A protein surface that mixes an exposed β-strand, small hydrophobic side chains and many charges poses a chemical problem. A binder must satisfy backbone hydrogen bonds and cover nonpolar patches while compensating any charged group it shields from water. The surface here belongs to a phosphoribosyltransferase family protein from Alphaproteobacteria, and the binder is a 63-residue minibinder. All structures and effects on binding described here come from computational prediction, not from laboratory measurement.

Target sequence: ALESLYAIPCKTLHAAPLLADWIRAEVEAPLIIGPDVESEQWVAAVAARVGAPHVVLSKQRLGDREVRIGLPDLAAHRGRRTVLIDDIASSGRTLVAAAEALGLQGFAPPVCVVVHAVFGDDALARLQAVAQQIVSTDSIPHPTNAIWLAPLIAGRRP

Starting binder: MKKRKAKARIIRVIDDSYASFLVETDDGPFVVVTEPDKKEGNYLIFKIKLDDGTVLTVKYKIQ

The two are predicted to dock like this:
């Protein structure tokens, strides 16, 4: 029970340095954004390593097909390139909602960085409509892969 | 709702079955991403149910 509870959060936290290193190298003046309060510890860890501020959005999921994202006041961060991070982007609803909310606050389309490229249905195409760039780790082979997990998974490749 | 009504405006329809909305309520604005409830001829019908049971209906004409 404890091991199963820790497996998901520990795996996400182990990927955080790799995401941060990519963001620091590739995105100028980033603002690290997580979709919900539950992710804040992980988002803060990424942001601290990047040396950038972070914000978490207020997400509410209603049923299987609906996501809601509040519009926070981000005036203090104007001019920064927003970077949305998430561990899984299966349906894309969360990241699309977050990107739309950021656009309504006057930000350019964000860079989306996900750990696992689980893109169900047409999620990638939907994200491409609202994001400047979409990258993922190579935990799952996918055209968006740009962050290599070799330090975390050495000796585990089939 | 008696004082400030809730309303929804389409931000973007991404494909035939996926759209984002700006919803404004007395408790403040938020973005909703959802699928249509049904298709009637050339229209997609979206219903956004609020916490108080109010239902906002948005019709979108396809192309």
């Amino acid at each position: 029970a404890l091991e199963s509870l820790y497996a998901i959060p520990c795996k996400t936290l182990h990927a955080a340095p790799l995401l941060a290193d990519w963001i620091r190298a590739e995105v100028e003046a980033p603002l690290i954004i997580g979709p919900d309060v539950e992710s804040e510890q992980w988002v803060a860890a990424v942001a601290a390593r990047v040396g950038a501020p972070h914000v978490v959005l207020s997400k509410q999921r209603l049923g299987d097909r609906e996501v809601r994202i509040g519009l926070p006041d981000l005036a203090a961060h104007r001019g920064r390139r927003t970077v949305l991070i998430d561990d899984i982007a299966s349906s894309g609803r969360t990241l699309v909602a977050a990107a739309e909310a950021l656009g309504l606050q006057g930000f350019a389309p964000p860079v989306c960085v996900v750990v696992h490229a689980v893109f169900g249905d047409d999620a990638l195409a939907r994200l491409q409509a609202v994001a400047q760039q979409i990258v993922s780790t190579d935990s799952i082979p996918h055209p968006t892969n740009a962050i290599w997990l070799a330090p975390l998974i050495a000796g585990r490749r089939p | 709702m008696k004082k400030r009504k809730a309303k929804a405006r389409i931000i973007r329809v991404i494909d035939d079955s996926y759209a984002s909305f700006l919803v404004e309520t007395d408790d403040g604005p938020f973005v909703v991403v959802t699928e249509p409830d049904k298709k009637e001829g050339n229209y997609l019908i979206f219903k956004i149910k609020l916490d108080d049971g109010t239902v906002l209906t948005v019709k979108y004409k396809i192309q």

At the start, the binder's third strand runs along the target strand, with binder V31 and V33 forming backbone hydrogen bonds to target I69 and V67. Its first two strands face the target helices that carry R93, V96, A97, E100, R126 and V130. Every substitution is in the binder, and each variant is compared with the reference, the best design so far.

What happens when S20K is combined with D51Q? Binder S20 hydrogen-bonds to target E100, while D51, in a loop, only grazes target Q60 and R68.

Result: Predicted affinity decreases sharply, and the model cannot place the binder reliably. Lysine might seem a natural partner for glutamate, but it may be too long for the space serine occupies. Without a dependable structure, and with two changes at once, that remains a guess.

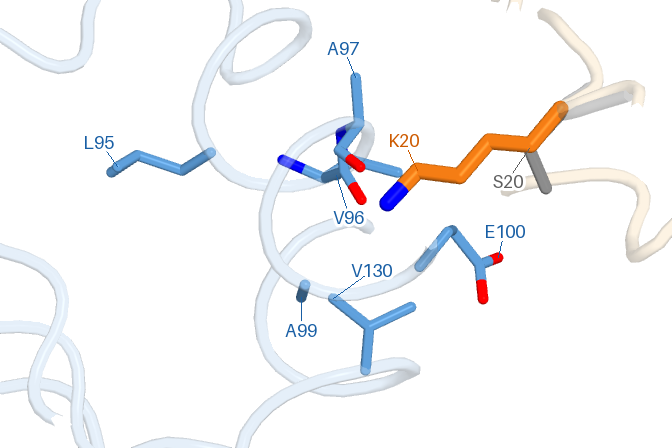
S20K, with the variant laid onto the earlier design's pose near target V96, A97 and E100; close-ups show the old side chain in gray, the new in orange and target residues in blue. Here and below, any dashes link polar atoms that lie close in one sampled model; only those that persist from model to model count as bonds in the text.

How do I14L and V33M fare together? Binder I14 lies against target R126 and A129. V33 pairs with the backbone of target V67 and rests its side chain on R93, V96 and A97.

Result: The pair is predicted to impair binding. L14 loses target A129, and M33 keeps the backbone pairing but loses A97. Both remain hydrophobic, so shape is the likelier problem, at either position or both.

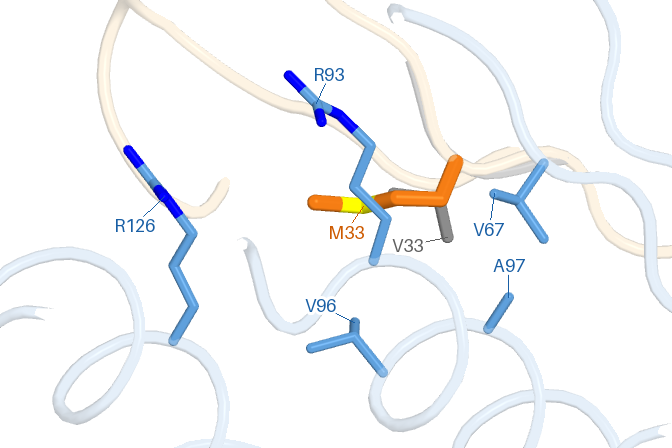
V33M beside target V67, R93, V96, A97 and R126.

What follows from R9Q with D51I? Binder R9 has no persistent contact with the target, and D51 only brushes target Q60 and R68.

Result: Predicted affinity is essentially unchanged, and the reference stays. Neither new residue holds a contact, which suggests that these charges contribute little to the interface.

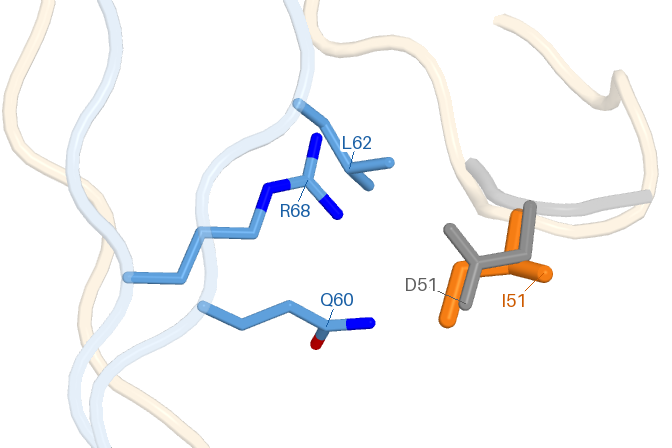
D51I near target Q60, L62 and R68.

What do D15N and K49R do? Binder D15 forms a salt bridge with target R126 but also sits near the like charge of D122. K49 makes a backbone hydrogen bond to target R68.

Result: Binding is predicted to stay about the same, so neither is kept. N15 only skims target A125, and R49 preserves the hydrogen bond. Neutralizing position 15 removes an attraction and a repulsion together, and these may cancel.

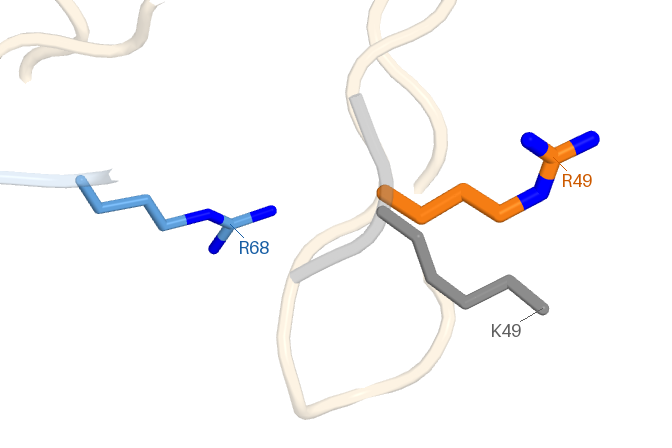
K49R beside target R68.

What is the effect of V32S alone? Binder V32, on the paired strand, lies against target E66 and R68.

Result: Predicted affinity increases greatly, and this variant becomes the reference. S32 hydrogen-bonds to target E66. Neighboring side chains on a strand point in opposite directions, so position 32 faces charged residues while 31 and 33 face the helix. A small hydroxyl probably suits these surroundings better than valine's methyl groups.

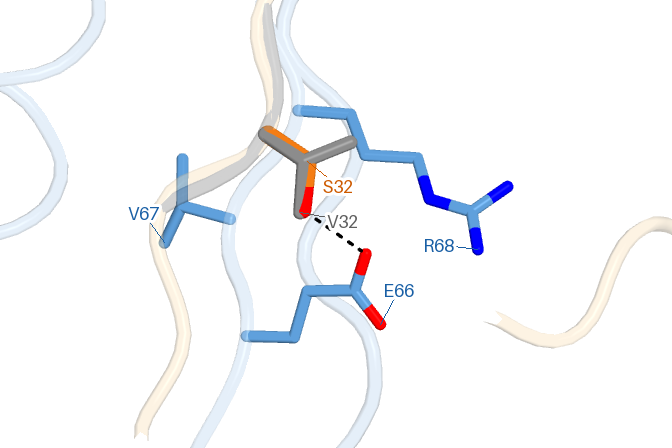
V32S opposite target E66, V67 and R68.

What about V33D? Binder V33 touches target R93 as well as the nonpolar V96 and A97, and pairs with the V67 backbone.

Result: This substitution is predicted to impair binding severely. D33 keeps the pairing and gains a salt bridge with target R93, but loses V96 and A97. The hydrogen bond from binder S20 to target E100 also disappears. A salt bridge probably cannot repay the cost of placing a carboxylate in a largely nonpolar spot.

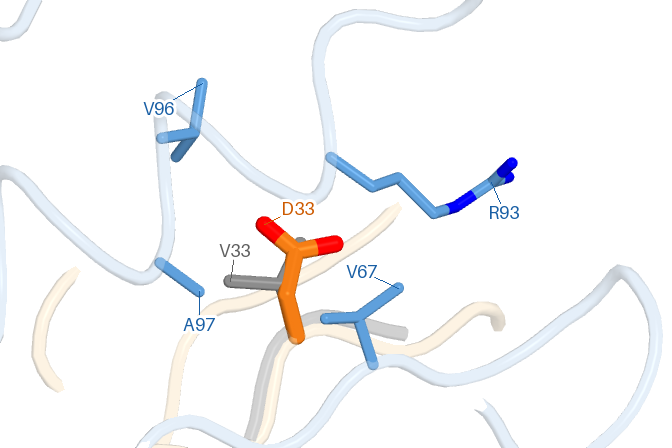
V33D among target V67, R93, V96 and A97.

How does the design respond to K47S with L50K? Both lie on the binder's fifth strand, where K47 makes no lasting target contact and L50 just reaches target R68.

Result: Predicted affinity decreases steeply. The new residues touch the target as little as the old, although binder L22 loses target L71 and binder E35 loses its hydrogen bond to target R65. Direct contacts do not explain the drop; the substitutions may disturb the binder's own fold.

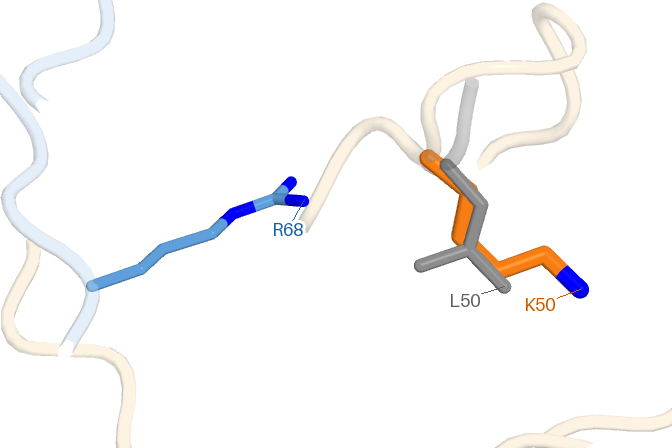
L50K near target R68.

What comes of Y18W with V31F? Binder Y18 leans on target R93 and R126. V31 pairs with the backbone of target I69 and sits against A97, E100 and A101.

Result: The model predicts a large loss of affinity and finds no trustworthy arrangement of the complex. Both side chains grow, so crowding is plausible, particularly where position 31 meets the helix, but neither change is tested alone.

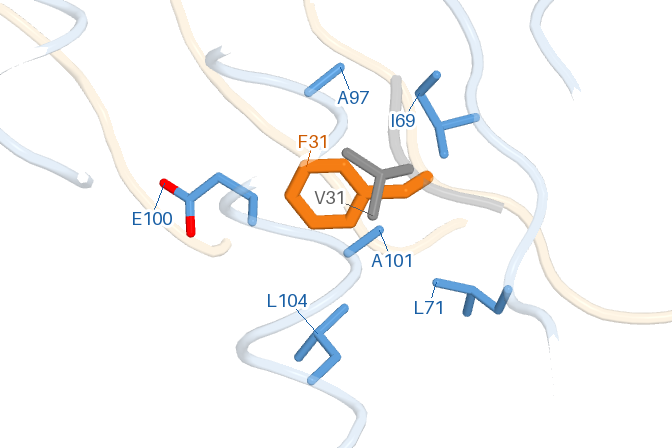
V31F with target I69, L71, A97, E100, A101 and L104.

Does T34N change the picture? In the reference, binder T34 hydrogen-bonds to the backbone of target R65 and touches E66.

Result: It is predicted to impair binding heavily. N34 still touches target E66 but loses the hydrogen bond, even as binder E35 gains backbone pairing with R65. Threonine's hydroxyl placement and its preference for β-strands may both matter here.

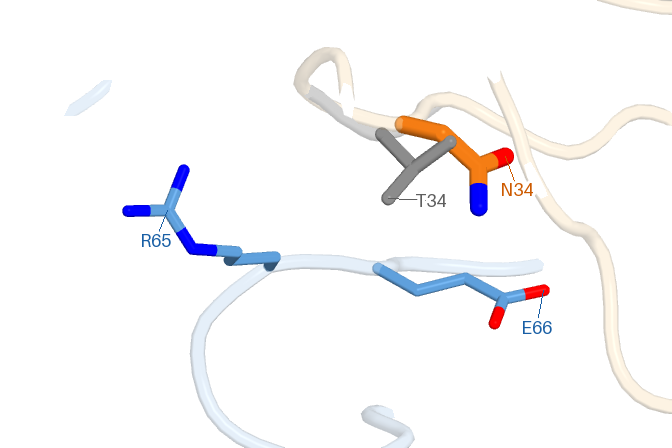
T34N beside target R65 and E66.

Where do L22M and V33L lead? Binder L22 covers target L71 and L104, while V33 contacts target R93, V96 and A97 and pairs with V67.

Result: Predicted affinity decreases. M22 retains both leucine contacts, whereas L33 loses target A97, just as methionine did. The repeated pattern hints that longer side chains fit poorly at 33, though both variants carry a second substitution.

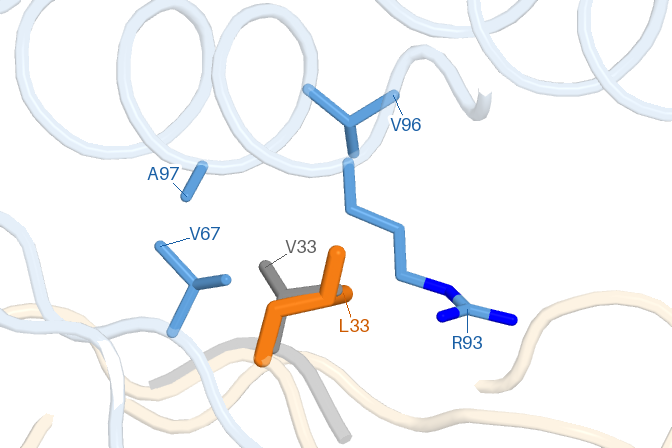
V33L beside target V67, R93, V96 and A97.

What if Y18F and S20G remove two hydroxyl groups? Binder Y18 lies along target R93 and R126, and S20 hydrogen-bonds to target E100.

Result: Together they are predicted to impair binding. F18 trades target R93 for V96 while keeping R126, and G20 no longer engages the target. Losing the hydrogen bond to E100 is a plausible cause, but the change at 18 may contribute.

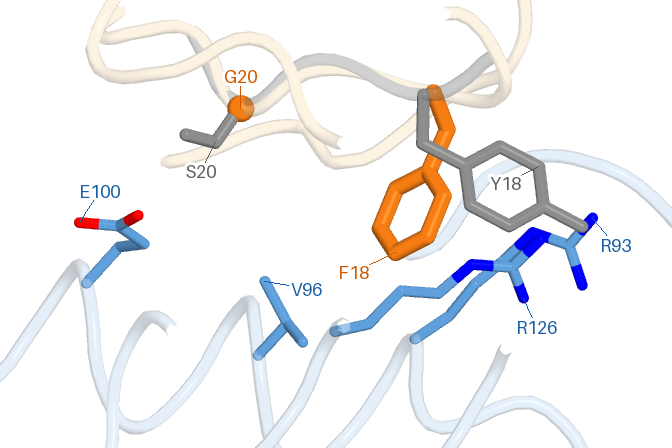
Y18F and S20G facing target R93, V96, E100 and R126.

How does I14F perform alongside S17G? In the reference, binder I14 touches only target R126, and S17 has no regular target contact.

Result: This variant is predicted to improve binding and becomes the reference, with both substitutions carried forward. F14 reaches target V96, R126, A129 and V130, apparently spanning the nonpolar patch between the helices. G17 stays clear of the target but could ease the nearby turn, so the credit cannot be assigned to one change.

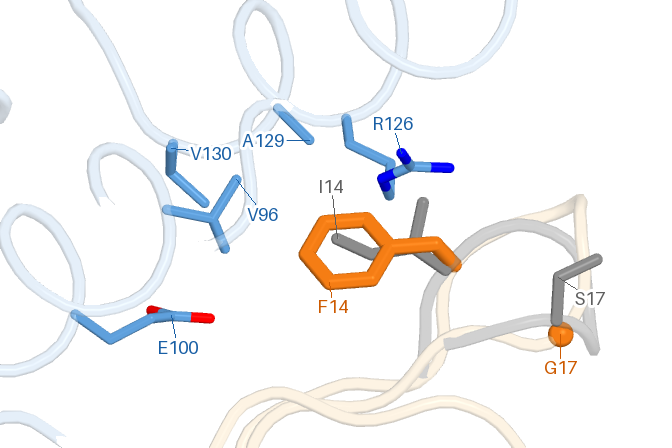
I14F and S17G, with target V96, E100, R126, A129 and V130.

What does K49R do on its own? Binder K49 still makes its backbone hydrogen bond to target R68.

Result: Predicted affinity holds roughly level, and lysine stays. R49 makes the same bond, as is reasonable for a swap that conserves both charge and backbone.

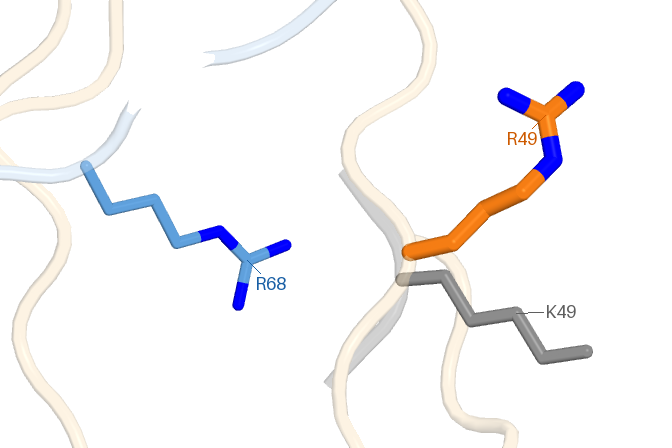
K49R next to target R68.

What happens with S32H? Binder S32 hydrogen-bonds to target E66.

Result: Histidine is predicted to impair binding. H32 touches target E66 without the hydrogen bond, and binder T34 loses its contacts with target R65 and E66. A new salt bridge from binder D51 to target R68 does not offset this. The ring probably takes too much room, so polarity alone seems insufficient.

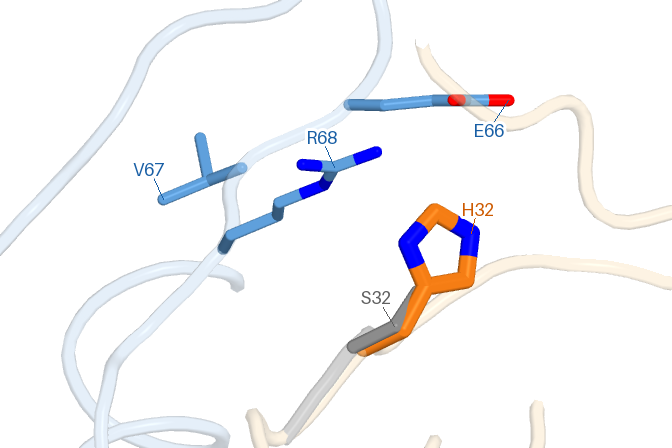
S32H opposite target E66, V67 and R68.

Does P29S make a difference? Binder P29, early in the third strand, rests against target L71.

Result: The prediction shows no appreciable change in binding, and proline is retained. S29 also touches target L71, suggesting that this contact does not require the proline ring.

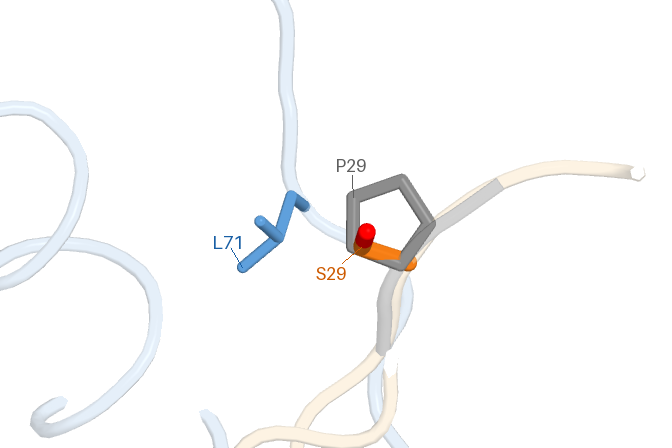
P29S beside target L71.

What is the outcome of Y18M with V33A? Binder Y18 now hydrogen-bonds to target R93 and touches R93 and R126. V33 contacts target R93, V96 and A97 and pairs with V67.

Result: Predicted affinity increases, and both substitutions enter the reference. A33 keeps the pairing and its contacts with target R93 and A97. It gives up V96, which M18 now covers along with R93 and R126. Binder E35 gains backbone pairing with target R65 and a salt bridge with R126. A smaller residue and a flexible neighbor may let the surfaces settle together, though their separate effects are unknown.

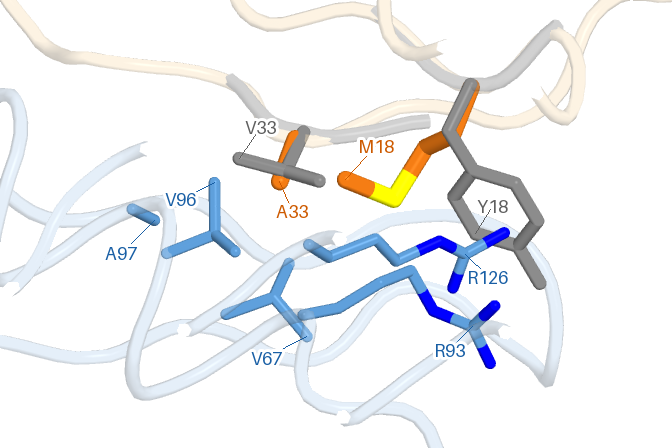
V33A and Y18M around target V67, R93, V96, A97 and R126.

How do V31T and S32T work together? Binder V31 pairs with target I69 and lies against A97, E100 and A101, while S32 hydrogen-bonds to target E66.

Result: They are predicted to impair binding. T31 keeps its contacts and adds hydrogen bonds to the backbone of target I69 and A97. T32 bonds to the target V67 backbone instead of E66, and binder A33 loses its pairing with V67. The added bonds seem not to compensate for the disturbed strand pairing.

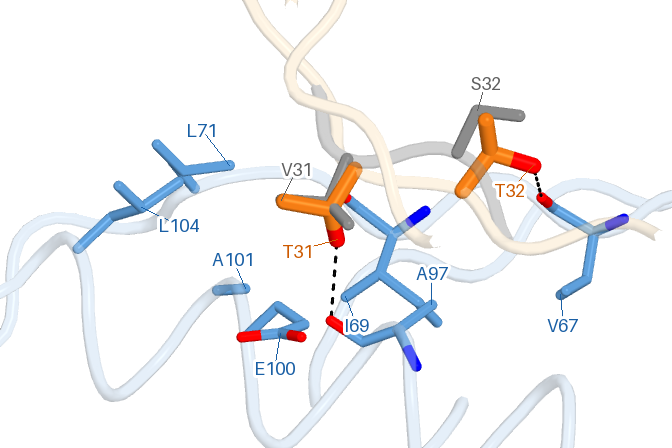
V31T and S32T with target V67, I69, A97, E100 and A101.

The best design overall carries I14F, S17G, Y18M, V32S and V33A. Its predicted affinity is far higher than that of the starting binder, and its interface is modelled with confidence.

Final binder: MKKRKAKARIIRVFDDGMASFLVETDDGPFVSATEPDKKEGNYLIFKIKLDDGTVLTVKYKIQ

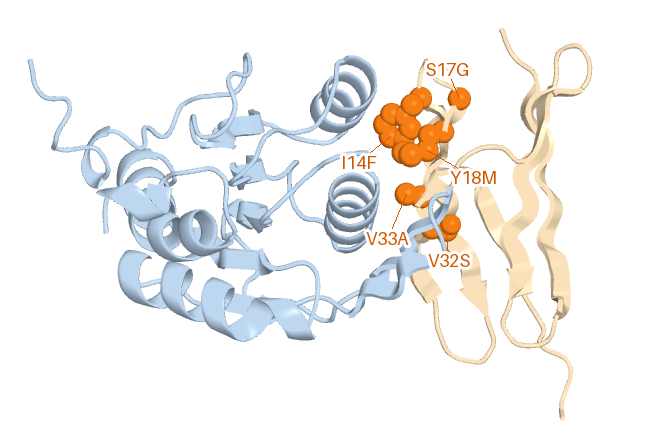
The final complex, with the target in pale blue, the binder in pale orange and side chains that differ from the start as orange spheres.

The predictions favor a binder whose strand pairs with target R65, V67 and I69 and whose side chains suit each face of that strand. Toward the helix, they favor compact nonpolar residues: valine at binder position 31 and alanine at 33, the latter accompanied by methionine at 18. Toward the charged face, they favor small hydroxyl groups, with serine at 32 for target E66 and threonine at 34. Serine at 32 is the one gain traced to a single substitution.

Over the helices, the favored design has phenylalanine at 14 across target V96, R126, A129 and V130, introduced together with glycine at 17. Binder S20 and R12 meet target E100, and binder E35 meets target R93 and R126. The changes tried at binder positions 9, 15, 29, 49 and 51 can leave predicted binding about level.

The predictions argue against aspartate at 33, valine or histidine at 32, and asparagine at 34. Less certainly, because the changes come in pairs, they discourage longer side chains at 33, bulky or polar ones at 31, replacing S20, and altering K47 and L50 together.